# Editing a helical minibinder against a Flavobacterium cytochrome c domain

The target was a cytochrome c domain-containing protein from Flavobacterium: MEKLLLILSIFLIFSCKNKENSDSDYLMKIETENKEILLSSIGKTYFEKNCISCHKLNAKGISNLDYSFKNNNLSVPFLSKFITNQDSLIKSKNLEAEKIKEYFGDIYKHNFKFNEEETKSIIYYIKFIKNNQ

The starting design was a 70-residue minibinder: DEEEELSEEEEEIIIIILKILYKMQKALKKFYKKAKKNGNVFGAKIVLIIAKFIKRMMERLNKILARRRN

Co-folded model of the target and the binder:
């Protein structure tokens, strides 16, 4: 704690940039990013216990997640429903769910009983892995 | 930390630290609003610098959690 305060004091002396117009937006961006980091850290535990058996780390990335890493159109709401009730997406003929089925085949149907926060945590962990490859 | 794998207890401690850091960052948002309301431009900029530092700390801790090989 005391060492952190000393380091902060030194940095404060050297920081003299004025971006008044965007300062509030920047602070909100940091808050959002920090929330995602926290969710990602929690999601690691859920991923390792429930997902790693099928989504293993390898030299090329994570198995069976290559479609998700290449496709920027997969929103958090879509991924949440895909993890907890993939079958509902298939029955409704959701375009992205049908594309994933064509890419991987009809091997496994995700139906995990995670609540909203747990599901978001897993998704943000997967995003963290993608961004650090 | 390649010398030793994190235990489940050590991972939980890091997550607790991340929760505390996130609470501190939210408290900085409150201080930022107070500084702006009072016309304290220098204080508001210091809060932004501290927020960046907390963000870097949280990023580093999350990377420590992810570097463990399972």
């Amino acid at each position: 704690m005391e060492k952190l305060l000393l380091i902060l004091s030194i940095f404060l002396i050297f920081s003299c940039k004025n971006k008044e117009n965007s300062d509030s937006d920047y602070l909100m961006k940091i808050e959002t990013e920090n929330k995602e980091i926290l969710l990602s850290s929690i999601g690691k535990t859920y991923f390792e216990k429930n997902c790693i058996s099928c989504h293993k780390l390898n030299a090329k990335g994570i198995s069976n997640l290559d479609y998700s890493f290449k496709n920027n159109n997969l929103s958090v709401p879509f991924l949440s429903k895909f993890i907890t009730n993939q079958d509902s997406l298939i029955k409704s003929k959701n375009l992205e769910a049908e594309k994933i089925k064509e890419y991987f085949g009809d091997i496994y149907k995700h139906n995990f009983k995670f609540n909203e926060e747990e599901t978001k945590s897993i998704i943000y962990y997967i995003k963290f892995i993608k961004n650090n490859q | 930390d390649e010398e030793e794998e994190l235990s489940e207890e050590e991972e939980e401690i890091i997550i607790i630290i991340l929760k505390i850091l996130y609470k501190m960052q939210k408290a900085l948002k409150k201080f930022y609003k107070k500084a702006k309301k009072n016309g304290n431009v220098f204080g508001a900029k210091i809060v932004l610098i501290i927020a960046k530092f907390i963000k870097r700390m949280m990023e580093r801790l999350n990377k420590i959690l992810a570097r463990r090989r399972n």

Nothing here was made or assayed, and all structures and binding effects are predictions.

The binder laid two helices along a mostly helical stretch of the target. On the first, Ile15, Lys19 and Tyr22 covered target Ser41, Leu38 and Asn34, while Glu11 and Lys29 paired with target Lys44 and Glu31. On the second, Leu48, Lys55, Met58 and Asn62 ran past target Leu27, Ile30, Ile37 and Phe128. Each mutant was compared with the parent sequence, meaning the best design up to that point.

## 1. Phe53Leu

Predicted affinity following Phe53Leu was essentially unchanged. Neither side chain made steady contact with the target from this second-helix position, and the parent sequence stayed.

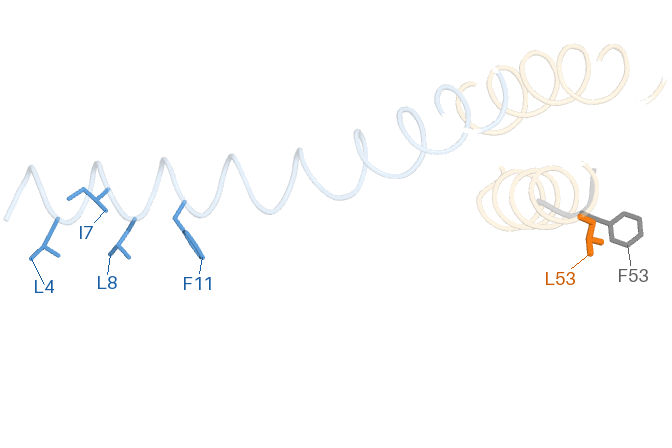
Phe53Leu with target Leu4, Ile7, Leu8 and Phe11; the old side chain is gray, the new one orange and the target's residues blue. The close-ups each come from a single predicted structure, whose polar contacts are dashed; the text counts only contacts that most of the models share.

## 2. Lys55His

Following Lys55His, the binder was expected to hold the target more tightly. Lysine had leaned on target Ile30 and formed a salt bridge with Glu33. Histidine packed against both and hydrogen-bonded to Glu33 and Asn34. A compact ring probably fitted this partly greasy, partly polar patch better than a flexible chain, although binder Asn62 and Lys63 lost contacts. This became the parent sequence.

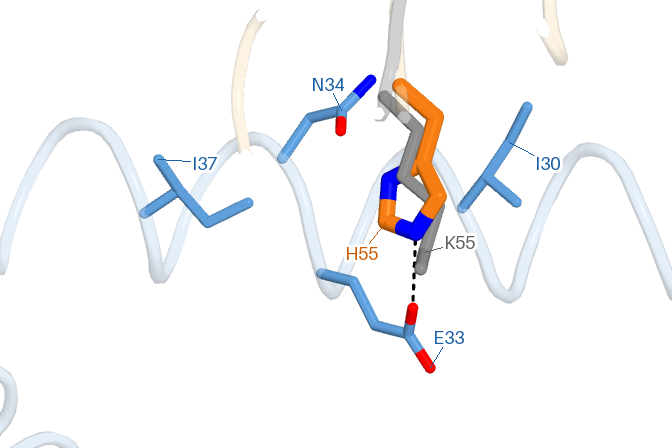
Lys55His with target Ile30, Glu33, Asn34 and Ile37.

## 3. Tyr22Phe/Lys29Met/Leu48Phe

After Tyr22Phe/Lys29Met/Leu48Phe, the modelled binder likely bound as before. Phe22 kept tyrosine's packing on target Asn34, Lys35 and Leu38, suggesting that the hydroxyl was dispensable. Met29 traded a salt bridge with target Glu31 for contact with Leu27, and Phe48 additionally reached target Tyr26. None was kept.

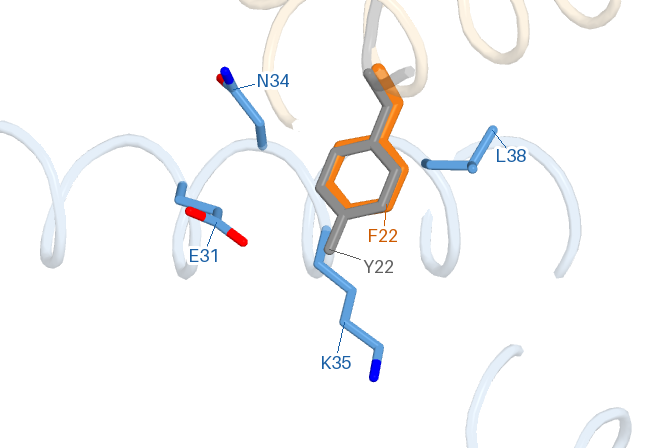
Tyr22Phe with target Glu31, Asn34, Lys35 and Leu38.

## 4. Glu11Gly/Leu18Val/His55Tyr

Setting Glu11Gly/Leu18Val/His55Tyr against the parent sequence, the predicted advantage went to the parent. Gly11 had no side chain to offer target Lys44. Val18 rested on target Leu38, which leucine had only grazed, and Tyr55 spread to target Ile37 but lost the hydrogen bond to Asn34. Glycine also tends to destabilize helices, though no single edit could be blamed.

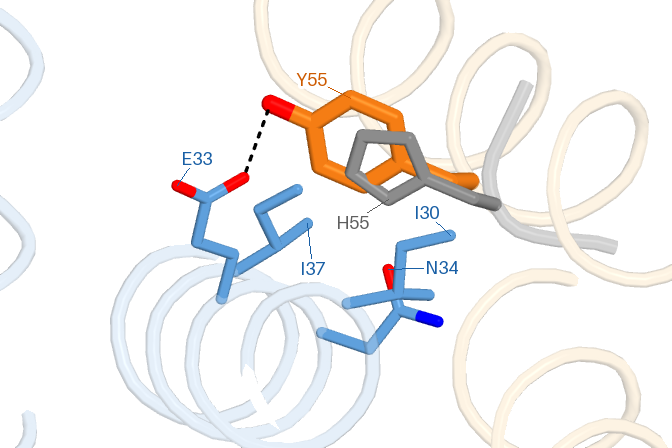
His55Tyr with target Ile30, Glu33, Asn34 and Ile37.

## 5. Glu59Lys

With Glu59Lys, computed affinity held steady. Lysine still lay against target Ile37 and removed a like-charge pairing with Glu33, but formed no salt bridge. That repulsion apparently cost little, and Glu59 stayed.

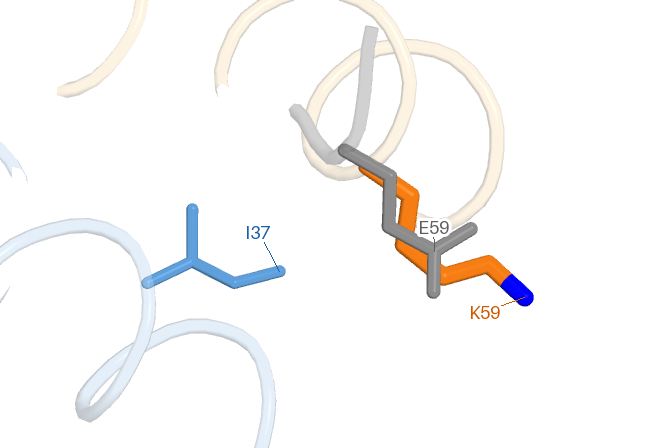
Glu59Lys with target Ile37.

## 6. Leu18Arg/Gln25Leu

Predicted affinity following Leu18Arg/Gln25Leu was far lower. The mutant could not be placed reliably, so its contacts were unknown. In the parent sequence, Leu18 skimmed target Ile37, Leu38 and Ser41, and Gln25 lay against Glu31. A long, charged arginine facing that largely hydrophobic patch was a plausible culprit, but was not tested alone.

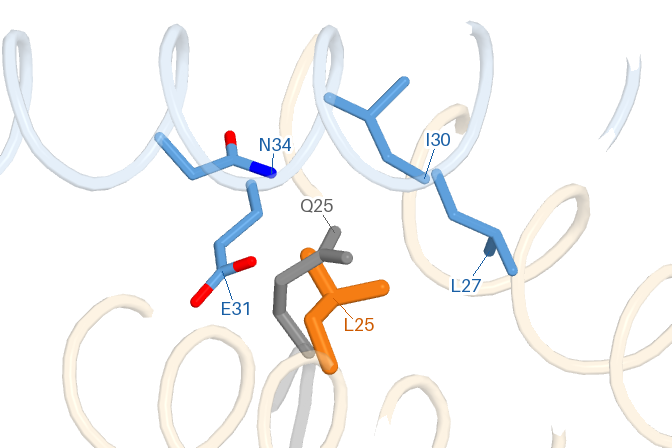
Gln25Leu with target Leu27, Ile30, Glu31 and Asn34.

## 7. Lys26Arg

Following Lys26Arg, the binder was expected to bind about as tightly as the parent sequence. Arginine turned a glancing contact with target Glu31 into a salt bridge. Binder Lys29 already paired with that glutamate, perhaps leaving little to gain, and the edit was dropped.

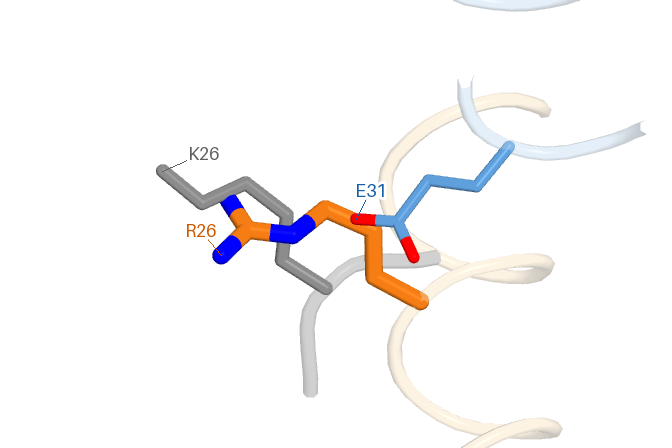
Lys26Arg with target Glu31.

## 8. Gln25Phe

After Gln25Phe, modelled binding was much as before. The ring kept glutamine's contact with target Glu31 and extended to Leu27 and Ile30. The contacts did not explain why this extra hydrophobic coverage brought no benefit. Gln25 stayed, but the position evidently tolerated a nonpolar residue, which strengthened the suspicion against Arg18.

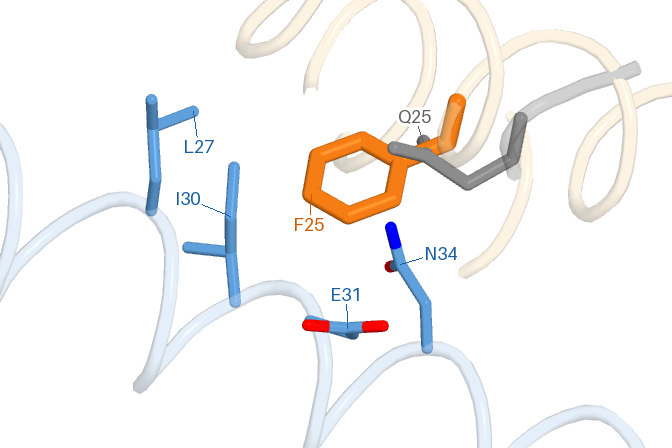
Gln25Phe with target Leu27, Ile30, Glu31 and Asn34.

## 9. Tyr32Phe/Leu48Arg/Asn62Glu

Tyr32Phe/Leu48Arg/Asn62Glu against the parent sequence was a predicted tie. Phe32 extended from target Leu27 to Asp23 and Ser24, while Arg48 left Leu27 for Tyr26 and a salt bridge with Asp23. Glu62 kept its packing on target Ile37 and Phe128 and hydrogen-bonded to Ser40. Contacts lost by binder Ile15 and Lys52 may have offset these gains, and the parent stayed.

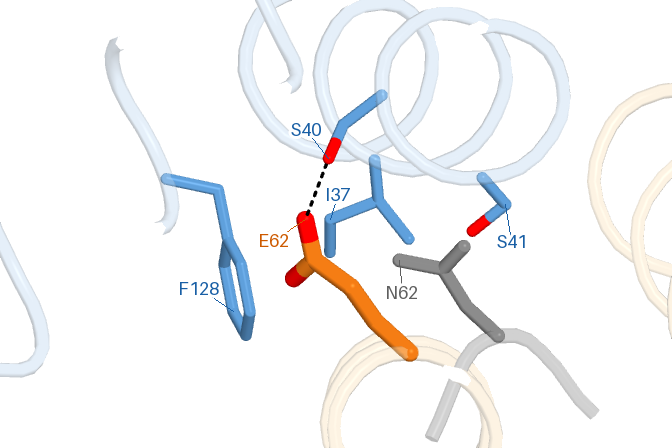
Asn62Glu with target Ile37, Ser40, Ser41 and Phe128.

## 10. Lys52Arg/Arg69Met

With Lys52Arg/Arg69Met, computed affinity hardly moved. Arg52 lay on target Tyr26 just as lysine had. In the binder's tail, Met69 replaced a positive charge near target Lys44 with packing on Lys44 and Leu57. Reasonable as that chemistry was, neither edit was carried forward.

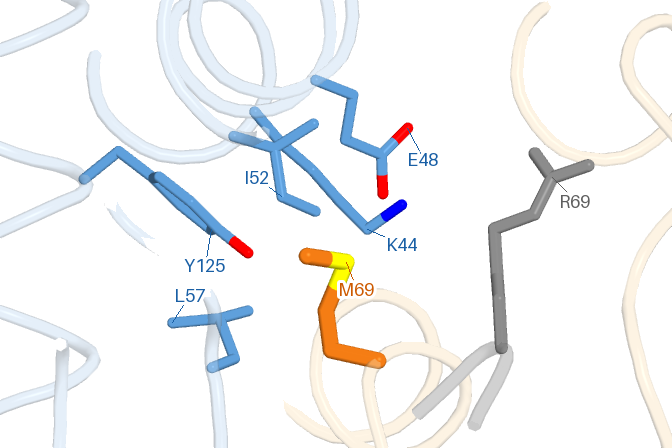
Arg69Met with target Lys44, Glu48, Ile52, Leu57 and Tyr125.

## 11. Ala51Tyr/His55Asn

Predicted affinity following Ala51Tyr/His55Asn was much lower, and no trustworthy binding arrangement emerged. Ala51 had sat just within reach of target Leu27 and Ile30, where tyrosine may have lacked room. Asn55 removed the ring that had packed on target Ile30 and Glu33. Either edit, or both, could have been responsible.

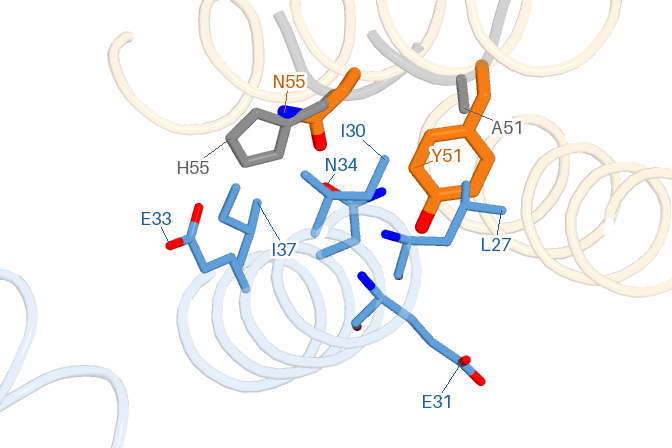
His55Asn and Ala51Tyr, laid onto the parent's pose, with target Leu27, Ile30, Glu33 and Asn34.

## 12. Leu18Val/Tyr22Gln/Asn62Gly

Following Leu18Val/Tyr22Gln/Asn62Gly, the binder was expected to bind far less tightly. Val18 again touched target Leu38, but Gln22 lost the aromatic ring's contact with Lys35, and Gly62 scarcely reached Ile37 and Phe128. Thinner packing on both helices was the likely cause, perhaps compounded by a helical glycine.

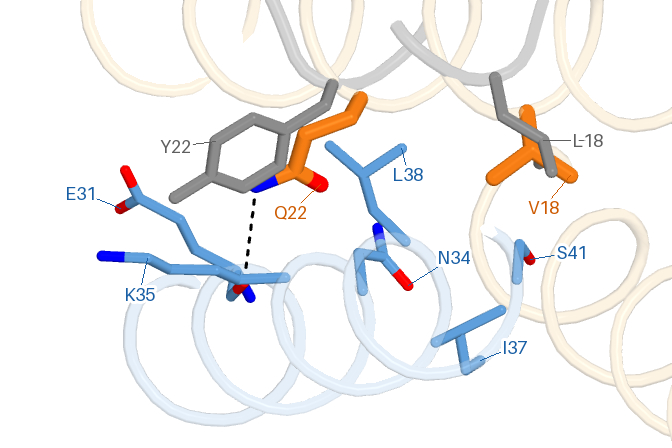
Tyr22Gln and Leu18Val with target Asn34, Lys35, Ile37 and Leu38.

## 13. Tyr32His/His55Phe/Leu65Ile

After Tyr32His/His55Phe/Leu65Ile, the modelled binder likely bound as before. His32 stayed on target Leu27, and Ile65 added Lys44 to its contact with Ser41. Phe55 gave up histidine's hydrogen bonds yet packed on target Ile30, Glu33 and Ile37. Ring packing may therefore have mattered more than those bonds, unless the other edits compensated. The parent sequence stayed.

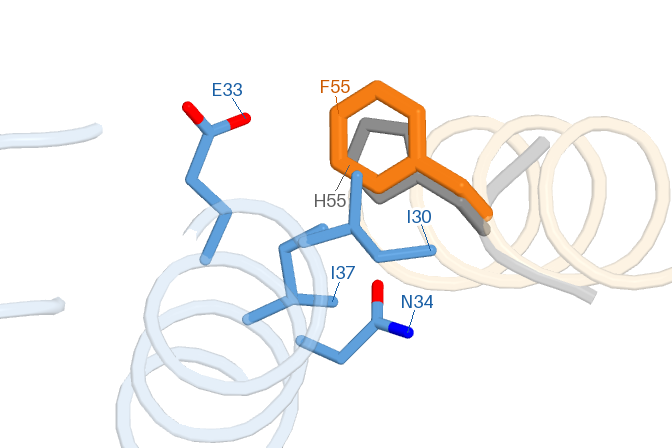
His55Phe with target Ile30, Glu33, Asn34 and Ile37.

## 14. Glu11Leu/Ile15Val

Setting Glu11Leu/Ile15Val against the parent sequence, the predicted advantage went to the mutant. Leu11 replaced the salt bridge to target Lys44 with packing on Lys44 and Thr45, and the smaller Val15 still touched Ser41. Binder Leu18 settled onto target Ile37, and Arg68 hydrogen-bonded to the backbone of target Asn58. Covering lysine's aliphatic stem may have been worth more than pairing with its charge, although the edits were not separated. Both entered the parent sequence.

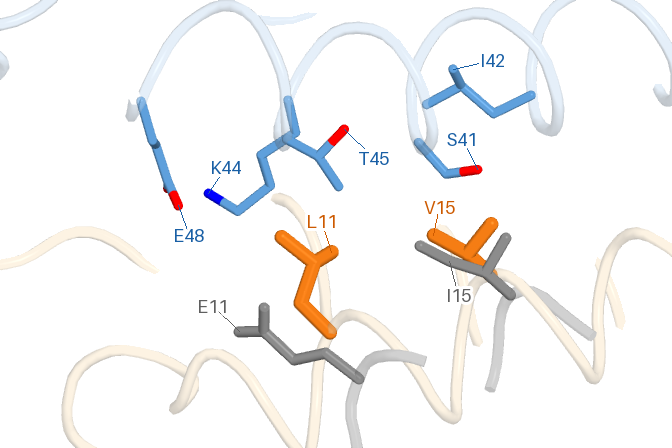
Ile15Val and Glu11Leu with target Ser41, Ile42, Lys44 and Thr45.

## 15. Leu11Phe/Asn62His

With Leu11Phe/Asn62His, computed affinity fell. Phe11 kept target Lys44 but lost Thr45, while His62 retained Ile37 and Phe128 and hydrogen-bonded to Ser40. Binder Val15, Leu18 and Leu65 all lost packing, as though the bulkier residues had propped the helices away from the target.

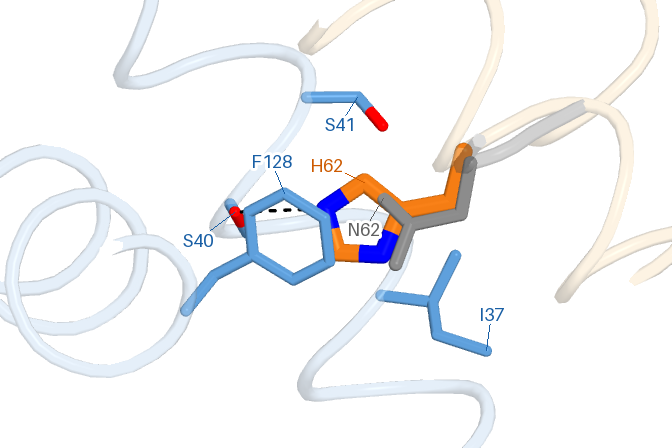
Asn62His, with the old binder laid onto the new pose, beside target Ile37, Ser40, Ser41 and Phe128.

## 16. Leu48Tyr

Predicted affinity following Leu48Tyr was about the same. Tyrosine added target Tyr26 to leucine's contacts with Asp23 and Leu27, while binder Arg68 lost its bond to target Asn58. Position 48 appeared permissive, and leucine stayed.

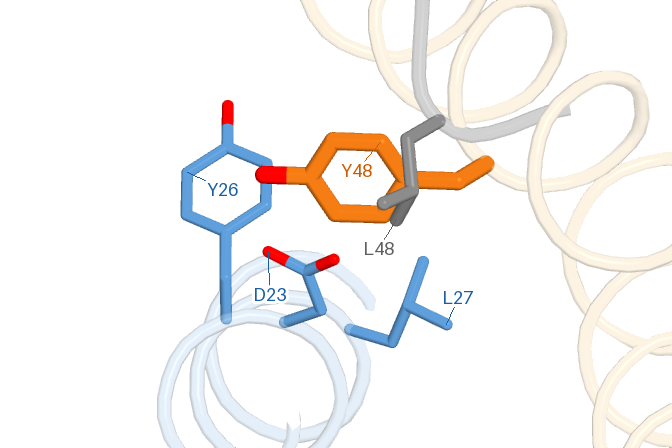
Leu48Tyr with target Asp23, Tyr26 and Leu27.

## 17. Glu8Lys/Val47Ala/Arg69Pro

Following Glu8Lys/Val47Ala/Arg69Pro, the binder was expected to bind more tightly. Lys8 gave up a salt bridge with target Lys49, and position 47 made no steady contact before or after. Pro69 packed on target Leu57, which arginine had only brushed. Binder Arg68 gained a hydrogen bond to the backbone of target Ile129, and Gln25 one to Glu31. Proline may have stiffened the tail usefully, but the credit belonged to the set, which became the parent sequence.

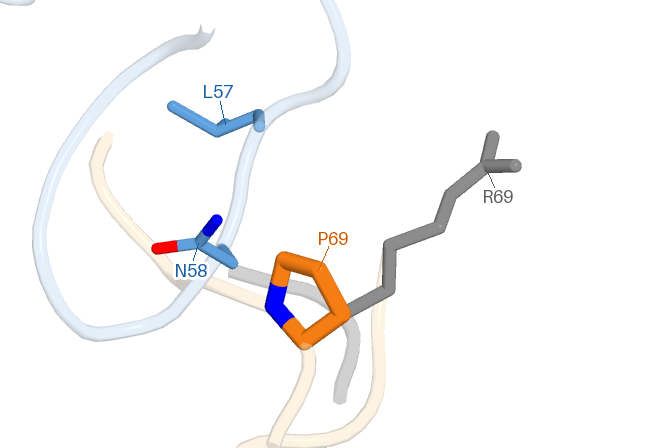
Arg69Pro with target Leu57 and Asn58.

## 18. Leu11Phe/Asn62Lys/Leu65Arg

After Leu11Phe/Asn62Lys/Leu65Arg, the modelled binder likely bound more loosely. Phe11 again left target Thr45, and Lys62 lost Phe128. Arg65 hydrogen-bonded to target Ser40 and Ser41, but binder Arg68 lost its backbone bonds to target Asn58 and Ile129. Both mutants carrying Phe11 had now fared worse, although each also altered position 62.

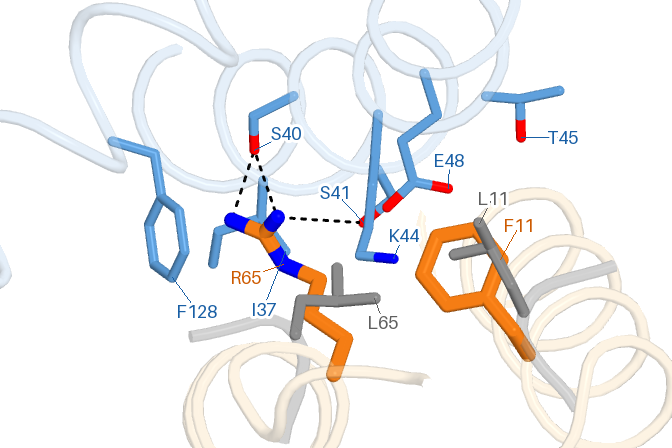
Leu65Arg and Leu11Phe with target Ser40, Ser41, Lys44, Thr45 and Phe128.

## 19. Leu18Phe/Glu59Phe

Leu18Phe/Glu59Phe against the parent sequence was a predicted tie. Phe18 spread from target Ile37 to Leu38 and Ser41, while Phe59 removed the charge near Glu33 but only grazed Ile37. Binder His55 and Arg68 lost hydrogen bonds to target Asn34 and Asn58 respectively, perhaps cancelling any gain. The parent stayed.

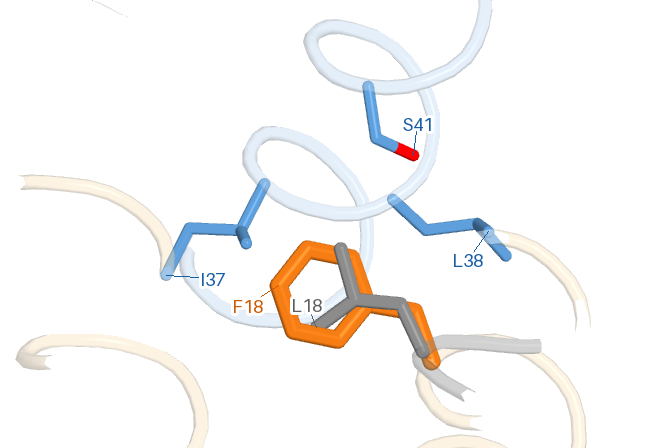
Leu18Phe with target Ile37, Leu38 and Ser41.

## The final design

The best design overall was mutant 17: DEEEELSKEELEIIVIILKILYKMQKALKKFYKKAKKNGNVFGAKIALIIAKFIHRMMERLNKILARRPN

It carried Glu8Lys/Glu11Leu/Ile15Val/Val47Ala/Lys55His/Arg69Pro and was predicted to bind far better than the start, with a confidently modelled interface.

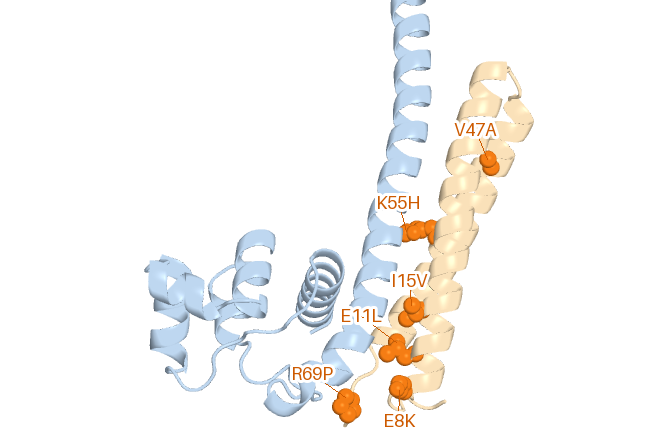
The final complex, with the target pale blue, the binder pale orange and side chains that differ from the start as orange spheres.

## What this target wants

The predictions favored close packing along the target surface from Leu27 to Thr45. On the binder's first helix, that meant leucine at 11 against target Lys44 and Thr45, valine at 15 over Ser41, leucine or phenylalanine at 18 against Ile37, and an aromatic ring at 22 across Asn34, Lys35 and Leu38.

On the second helix, they favored histidine at 55 against target Ile30, Glu33 and Asn34, the only gain traced to a single edit. Met58, never varied, covered target Asn34 and Ile37, and Asn62 spanned Ile37 and Phe128. In the tail, Pro69 lay on target Leu57 while Arg68 bonded to the target backbone.

Extra salt bridges or larger rings at binder positions 25, 26 and 48 brought no predicted gain. The changes to be wary of, all seen only in combinations, were glycine at 11 or 62, phenylalanine at 11, arginine or valine at 18, tyrosine at 51, and losing the ring at 22 or 55.